# Changing a minibinder against a Yersinia DUF2767 protein

The target is a DUF2767 family protein from Yersinia, possibly a single domain of it, and the binder has 76 residues. All structures are computed, and every shift in binding is a prediction rather than a measurement.

Target: MGFQEDKEVRLYAETCRVVGDTVLALHALGLPIDVESLIDSITKQRGICSVQNDEVTACIDDAIERLSANTEWPLERD

Starting design: NVRSEDSLASPKDIRQAEKILGEWKAAILEKSGDKEVIREISEVIRVIKNGKLTMREMRRKQFKLKIKFLKVLLLN

Structure prediction before any mutation:
Amino acid sequence: MGFQEDKEVRLYAETCRVVGDTVLALHALGLPIDVESLIDSITKQRGICSVQNDEVTACIDDAIERLSANTEWPLERD
Amino acid sequence: NVRSEDSLASPKDIRQAEKILGEWKAAILEKSGDKEVIREISEVIRVIKNGKLTMREMRRKQFKLKIKFLKVLLLN
């Protein structure tokens, strides 16, 4: 098992944790839990991070990227 | 591969948690100055560093603070 595979699994788990924690927190606050609300809140969380080129900010950025890629659901229409 | 949530938080996990909580505290100070939330974050940092918490315990404390942090961040 290579370093890259272990790291990728761990980072993906942290990306999922950012999203999951945000869903649960928005729910506790009585706020909407849609993709746009998740992107907005996670983007604001990213904005308070200091200049740290580390795994934490990479996982937050990854979460935003993945949520943004899924904003167009085939079954949803405006 | 995956550590049990009942394992003690590692020094690296503690440093990461402390760093994130410090950033939350700084943001709250800047946006609202809510002394109660700031005091709560400071207390959780102290407990994480000294309390020999499991990963489960540490994450639970961070999540409770995350709700308050997001309240300030999103509703101010």

The binder docks through helices 1 and 3. Helix 1 runs past target Arg10, Val56 and the Ile48–Ser50 stretch. Helix 3 lays Phe63 and Ile67 over a nonpolar patch around target Ala25, while its final turns reach target Ser41, Lys44 and Gln45. Each mutant is built on the working design, the best so far, and compared with it.

## 1. Lys12Trp/Gln16Met

The complex with this mutant is predicted to be tighter than the starting one. Binder Lys12 holds a positive charge near target Arg10. Tryptophan removes it, lies against target Arg10, Leu11, Glu14 and Glu55, and hydrogen-bonds to Glu55. Where Gln16 only grazes the target, methionine settles against its Glu14, Glu55 and Val56. Less repulsion and more buried surface probably both help. Both changes enter the working design.

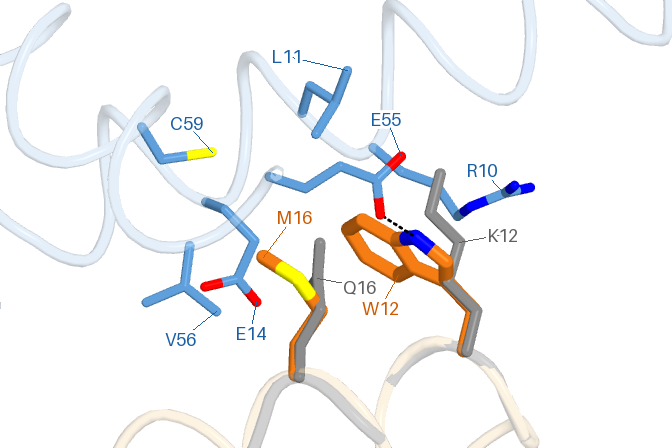
Lys12Trp/Gln16Met near target Arg10, Glu14, Glu55 and Val56, with the old binder overlaid on the new pose, old side chains gray, new ones orange and target residues blue. Only one of the repeated predictions is pictured each time, with dashes for its possible hydrogen bonds; a bond that most other predictions lack is treated as absent in the text.

## 2. Arg59Gln/Leu70Ile/Leu73Trp

Once these changes are introduced, predicted binding becomes much weaker. Glutamine at binder position 59 loses arginine's salt bridge to target Glu14. Ile70 trades target Gln45 for Leu29, and bulky Trp73 leaves target Lys44 and Gln45 for Ile48. Any of these could be costly, and none is kept.

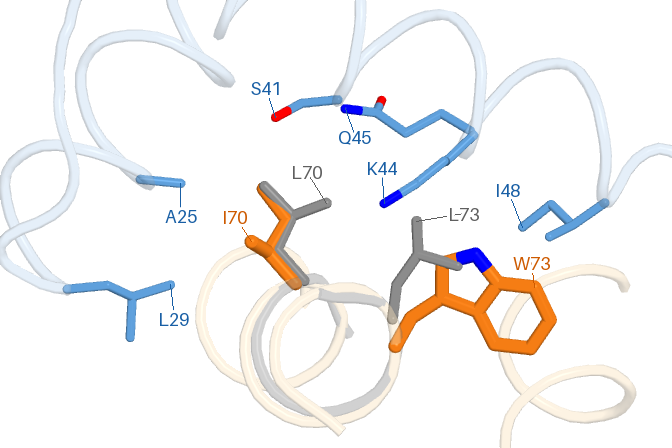
Leu70Ile and Leu73Trp beside target Leu29, Lys44, Gln45 and Ile48.

## 3. Asn1Ile/Gln62Tyr/Leu74Phe

This mutant behaves as a badly compromised binder in the model. Binder positions 1 and 62 make little or no contact before or after. Phe74 keeps target Ser41 and trades Lys44 for Leu26, Leu29 and Leu31, but binder Lys66 loses its hydrogen bond to target Gln45, and binder Leu75 leaves target Leu31. The larger ring may unsettle its neighbors.

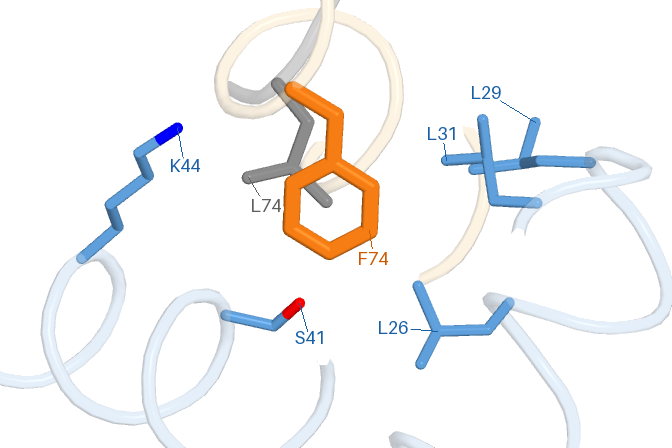
Leu74Phe among target Leu26, Leu29, Leu31 and Ser41.

## 4. Ile67Thr/Lys71His

Against the working design, this mutant ranks far lower for predicted binding. Binder Ile67 covers target Ala25, Ala28 and Leu29, whereas the smaller, polar threonine reaches only Leu29. His71 retains lysine's contact with target Leu29, so poorer coverage of the nonpolar patch is the likelier cause.

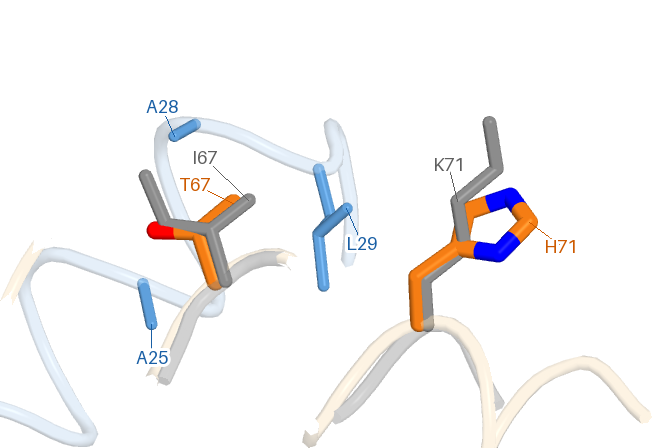
Ile67Thr and Lys71His facing target Ala25, Ala28 and Leu29.

## 5. Arg59Asn/Leu73Tyr

The computed outcome is a large loss of binding. Binder Asn59 hydrogen-bonds to target Arg17 but gives up the salt bridge to Glu14. Tyr73, like tryptophan earlier, leaves target Lys44 and Gln45 for Ile48. Both positions change together again, so their effects cannot be separated.

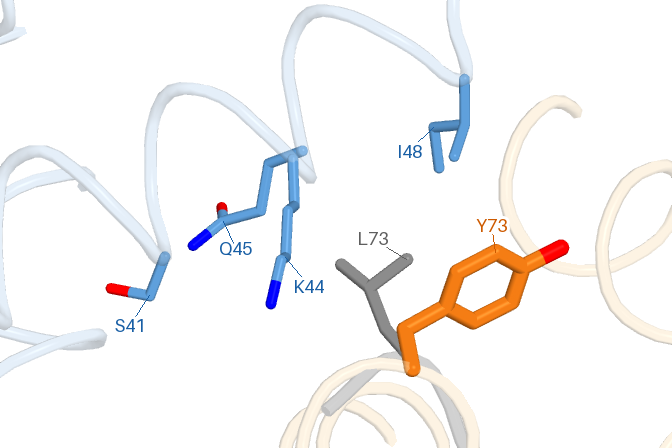
Leu73Tyr near target Lys44, Gln45 and Ile48.

## 6. Met16Val/Lys66Gly

In the prediction, this looks like a much worse binder. The shorter Val16 keeps target Glu14 but misses Glu55 and Val56. Glycine erases binder Lys66's contact with target Asp21 and its hydrogen bonds to Thr22 and Gln45, and may also loosen helix 3.

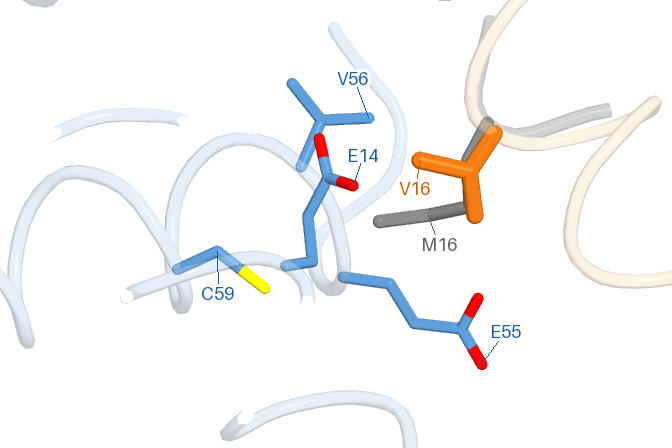
Met16Val beside target Glu14, Glu55 and Val56.

## 7. Trp12Tyr/Leu75Val

This complex is predicted to be less tight than the working design's. Binder Tyr12 preserves the Glu55 hydrogen bond and Arg10 contact on the target, but no longer covers Leu11 or Glu14. Val75 falls short of target Leu31. Both side chains shrink, and lost surface plausibly explains the drop.

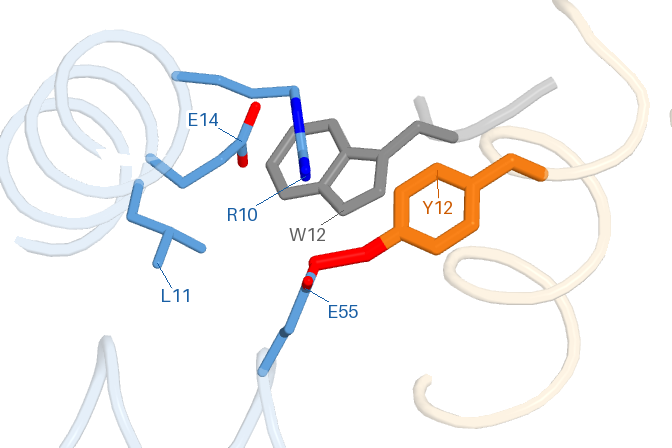
Trp12Tyr near target Arg10, Leu11, Glu14 and Glu55.

## 8. Glu23Ala/Arg59Ser/Leu75Ala

With these changes, the modelled binder becomes far weaker. Ala23 cannot make glutamate's hydrogen bonds to target Ser50. Ser59 exchanges the salt bridge with target Glu14 for a hydrogen bond to Arg17, and Ala75 loses target Leu31. The damage may be spread across these sites.

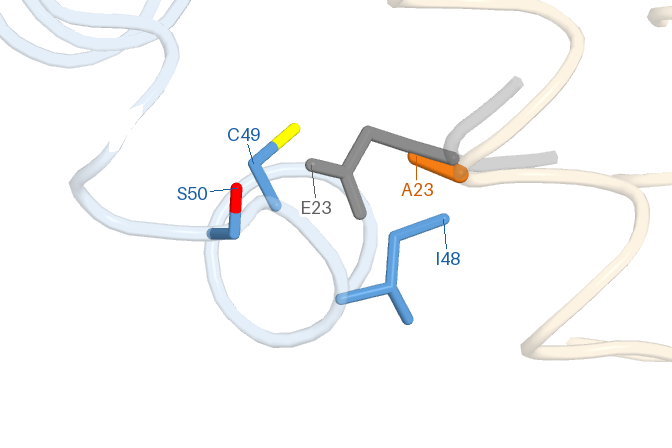
Glu23Ala beside target Ile48, Cys49 and Ser50.

## 9. Lys19Ser/Gly22Lys/Glu23Asn

This mutant behaves as an improved binder in the model. Binder Lys19 rests on target Val56, whereas serine hydrogen-bonds to Asn53. Asn23 keeps target Cys49 and the Ser50 backbone bond, loses the bond to Ser50's side chain, and adds contact and a backbone bond with Val51. Short polar groups seem to suit this loop. Lys22 only brushes target Val51, though replacing glycine could steady helix 1. Credit is unresolved, and all three changes join the working design.

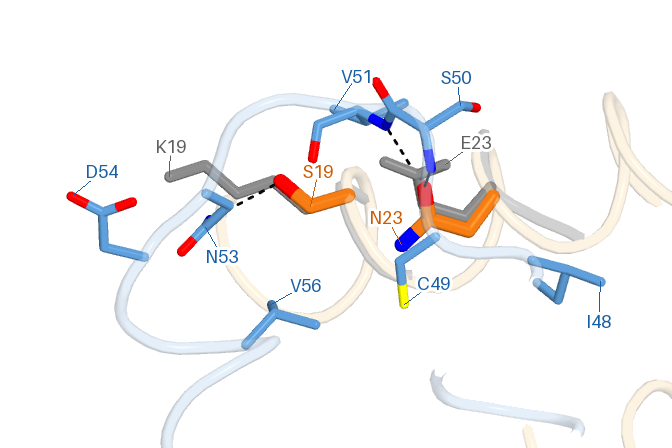
Glu23Asn and Lys19Ser along target Cys49, Ser50, Val51 and Asn53.

## 10. Ala27Val/Phe63Tyr/Leu70Met

Benchmarked against the new working design, this mutant ranks lower for computed binding. Val27 loses alanine's fit against target Ile48, and binder Asn23 shifts its backbone bonds to target Gln45 and Arg46, suggesting a displaced helix 1. Tyr63 bonds to the target's Leu24 backbone but leaves Asp21. Met70 adds target Thr22, Ala25 and Leu26 without rescuing the mutant.

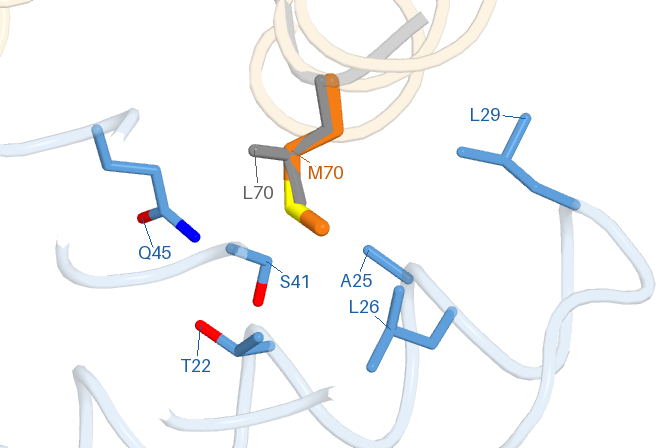
Leu70Met among target Thr22, Ala25, Leu26 and Gln45.

## 11. Val2Leu/Leu70Met

The predicted outcome is no real change in binding. Binder position 2 stays off the target, while Met70 keeps target Gln45 and adds Ala25 and Leu26. Methionine appears tolerated, which points to Val27 or Tyr63 for the previous loss. The working design stays as it is.

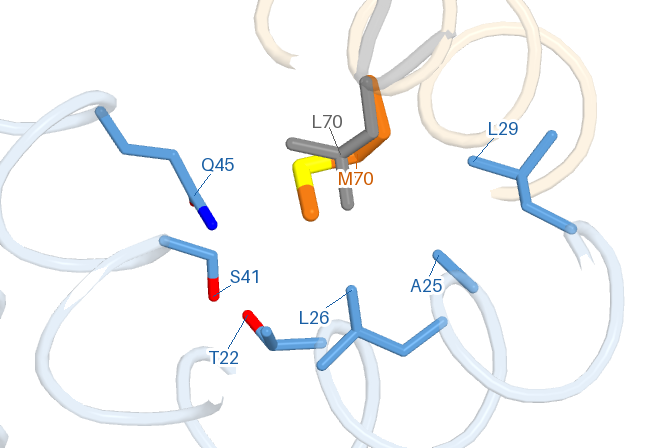
Leu70Met near target Ala25, Leu26 and Gln45.

## 12. Ser7Glu/Leu70Met

This mutant looks neither better nor worse in the prediction. Binder position 7 has no lasting target contact with either residue, and Met70 touches target Ala25 and Gln45. Extra contact again brings no evident gain, and neither change is kept.

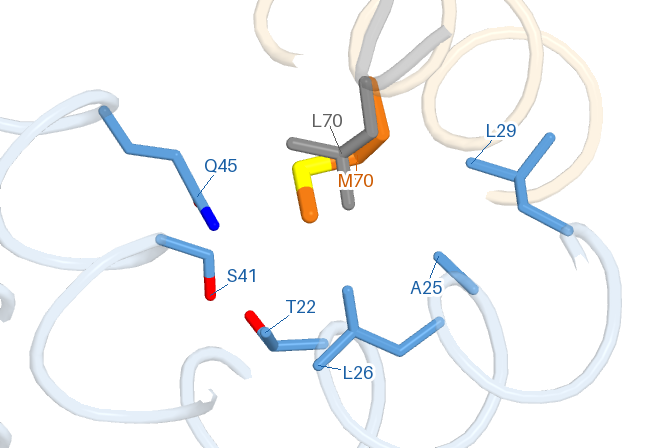
Leu70Met beside target Ala25 and Gln45.

## 13. Ile20Glu/Phe69Tyr

This complex is expected to be far less tight. Glu20 forms a salt bridge with target Arg17, but abandons isoleucine's nonpolar contact with Val56 and brings negative charge near Glu14. Tyr69 bonds to the target's Gln45 backbone and loses Ile48. Binder Ser19 and Asn23 also lose their bonds to target Asn53 and Ser50, so the new polar contacts seem a poor trade.

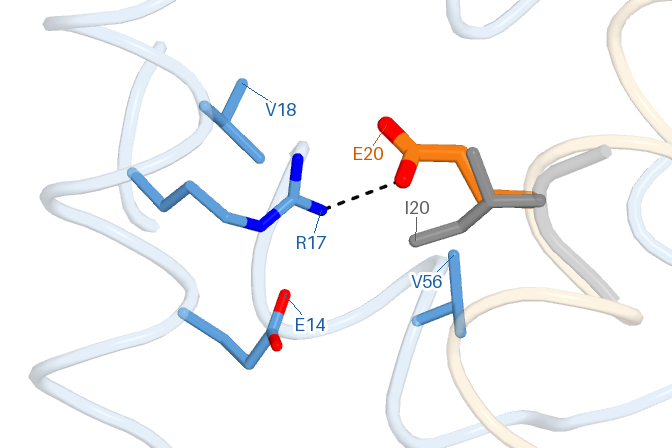
Ile20Glu among target Glu14, Arg17 and Val56.

## 14. Trp12Lys/Ile67Val

Once these changes are in, predicted binding weakens. Binder Lys12 restores the like charge near target Arg10 and loses Leu11 and Glu55. Val67 still touches target Ala25, Ala28 and Leu29, making the loss of tryptophan the likelier cause.

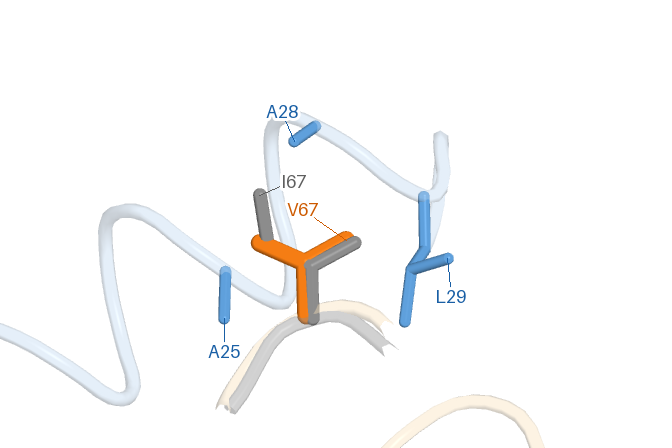
Ile67Val against target Ala25, Ala28 and Leu29.

## 15. Ile67Met/Leu70Gln/Leu74Asn

The model treats this as a severely compromised binder. Met67 retains only Ala28 of the target's nonpolar patch. Gln70 leaves target Gln45 and hydrogen-bonds to Ser41, but sits against Ala25, Leu26 and Leu29. Asn74 moves from target Ser41 to Leu31. Burying amides against leucines probably costs more than the new bond returns.

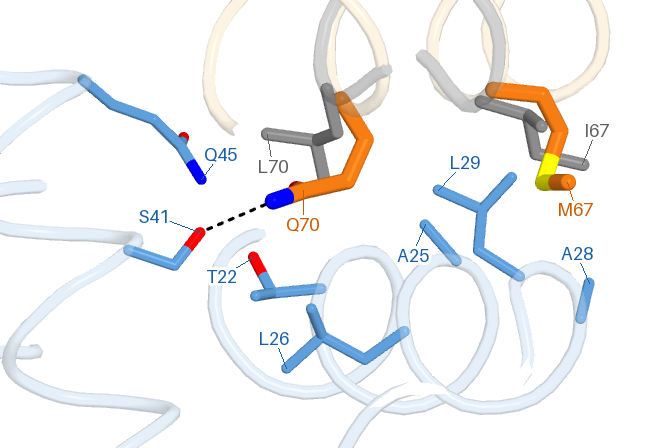
Leu70Gln and Ile67Met near target Ala25, Leu26, Ala28, Leu29 and Ser41.

## 16. Phe63Asp/Leu73Val

Beside the working design, this mutant ranks far lower for predicted binding. Asp63 gains a salt bridge to target Arg17 but surrenders the ring's coverage of Asp21, Leu24 and Ala25. Val73 keeps target Lys44 and Gln45 and adds Ile48, so losing phenylalanine is the more plausible cause.

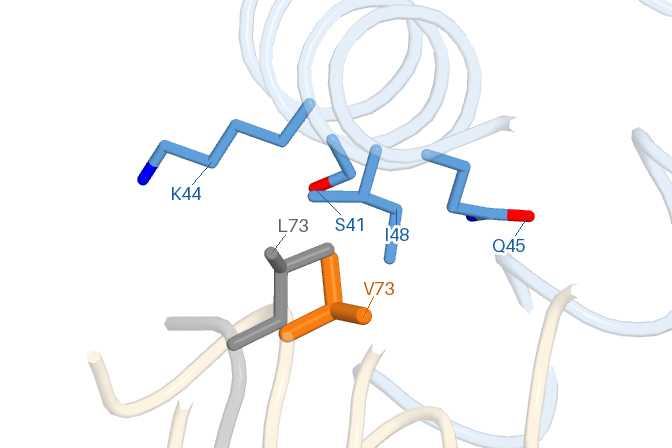
Leu73Val beside target Lys44, Gln45 and Ile48.

## The final design and what the target favors

The best design is mutant 9, carrying Lys12Trp/Gln16Met/Lys19Ser/Gly22Lys/Glu23Asn. It is predicted to bind far better than the start, with a confidently modelled interface.

Final design: NVRSEDSLASPWDIRMAESILKNWKAAILEKSGDKEVIREISEVIRVIKNGKLTMREMRRKQFKLKIKFLKVLLLN

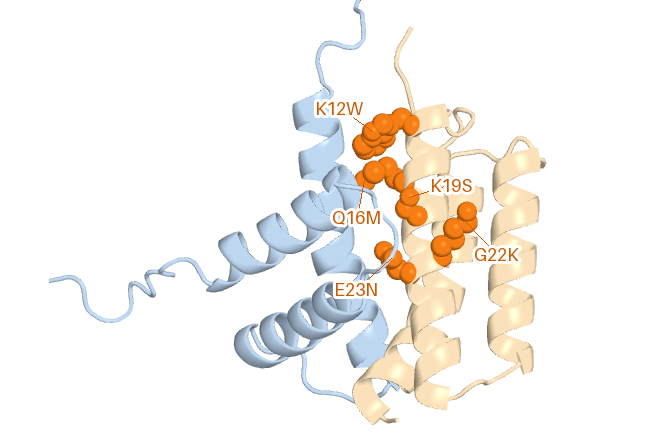
The final complex, with the target pale blue, the binder pale orange and side chains that differ from the start as orange spheres.

Every mutant combines changes, so single-position preferences are inferences. On binder helix 1, the predictions favor a large aromatic at 12 beside target Arg10 and Glu55, and long or branched nonpolar groups, Met16 and Ile20, over target Val56. They favor short hydrogen-bonding residues at 19 and 23 for the target's Ser50–Asn53 loop, and a small Ala27 against its Ile48.

On helix 3, they favor the original residues: Phe63 and Ile67 over the patch around target Ala25, Lys66 bonding to target Thr22 and Gln45, Phe69 against target Ile48, and leucines at 73 to 75. Position 70 accepts leucine or methionine. Arg59 also seems worth keeping, although its salt bridge to target Glu14 is absent from the final model.

The predictions argue against lysine at binder position 12, acids at 20 or 63, aromatics at 73 or 74, and trading nonpolar coverage of the target for an isolated hydrogen bond or salt bridge.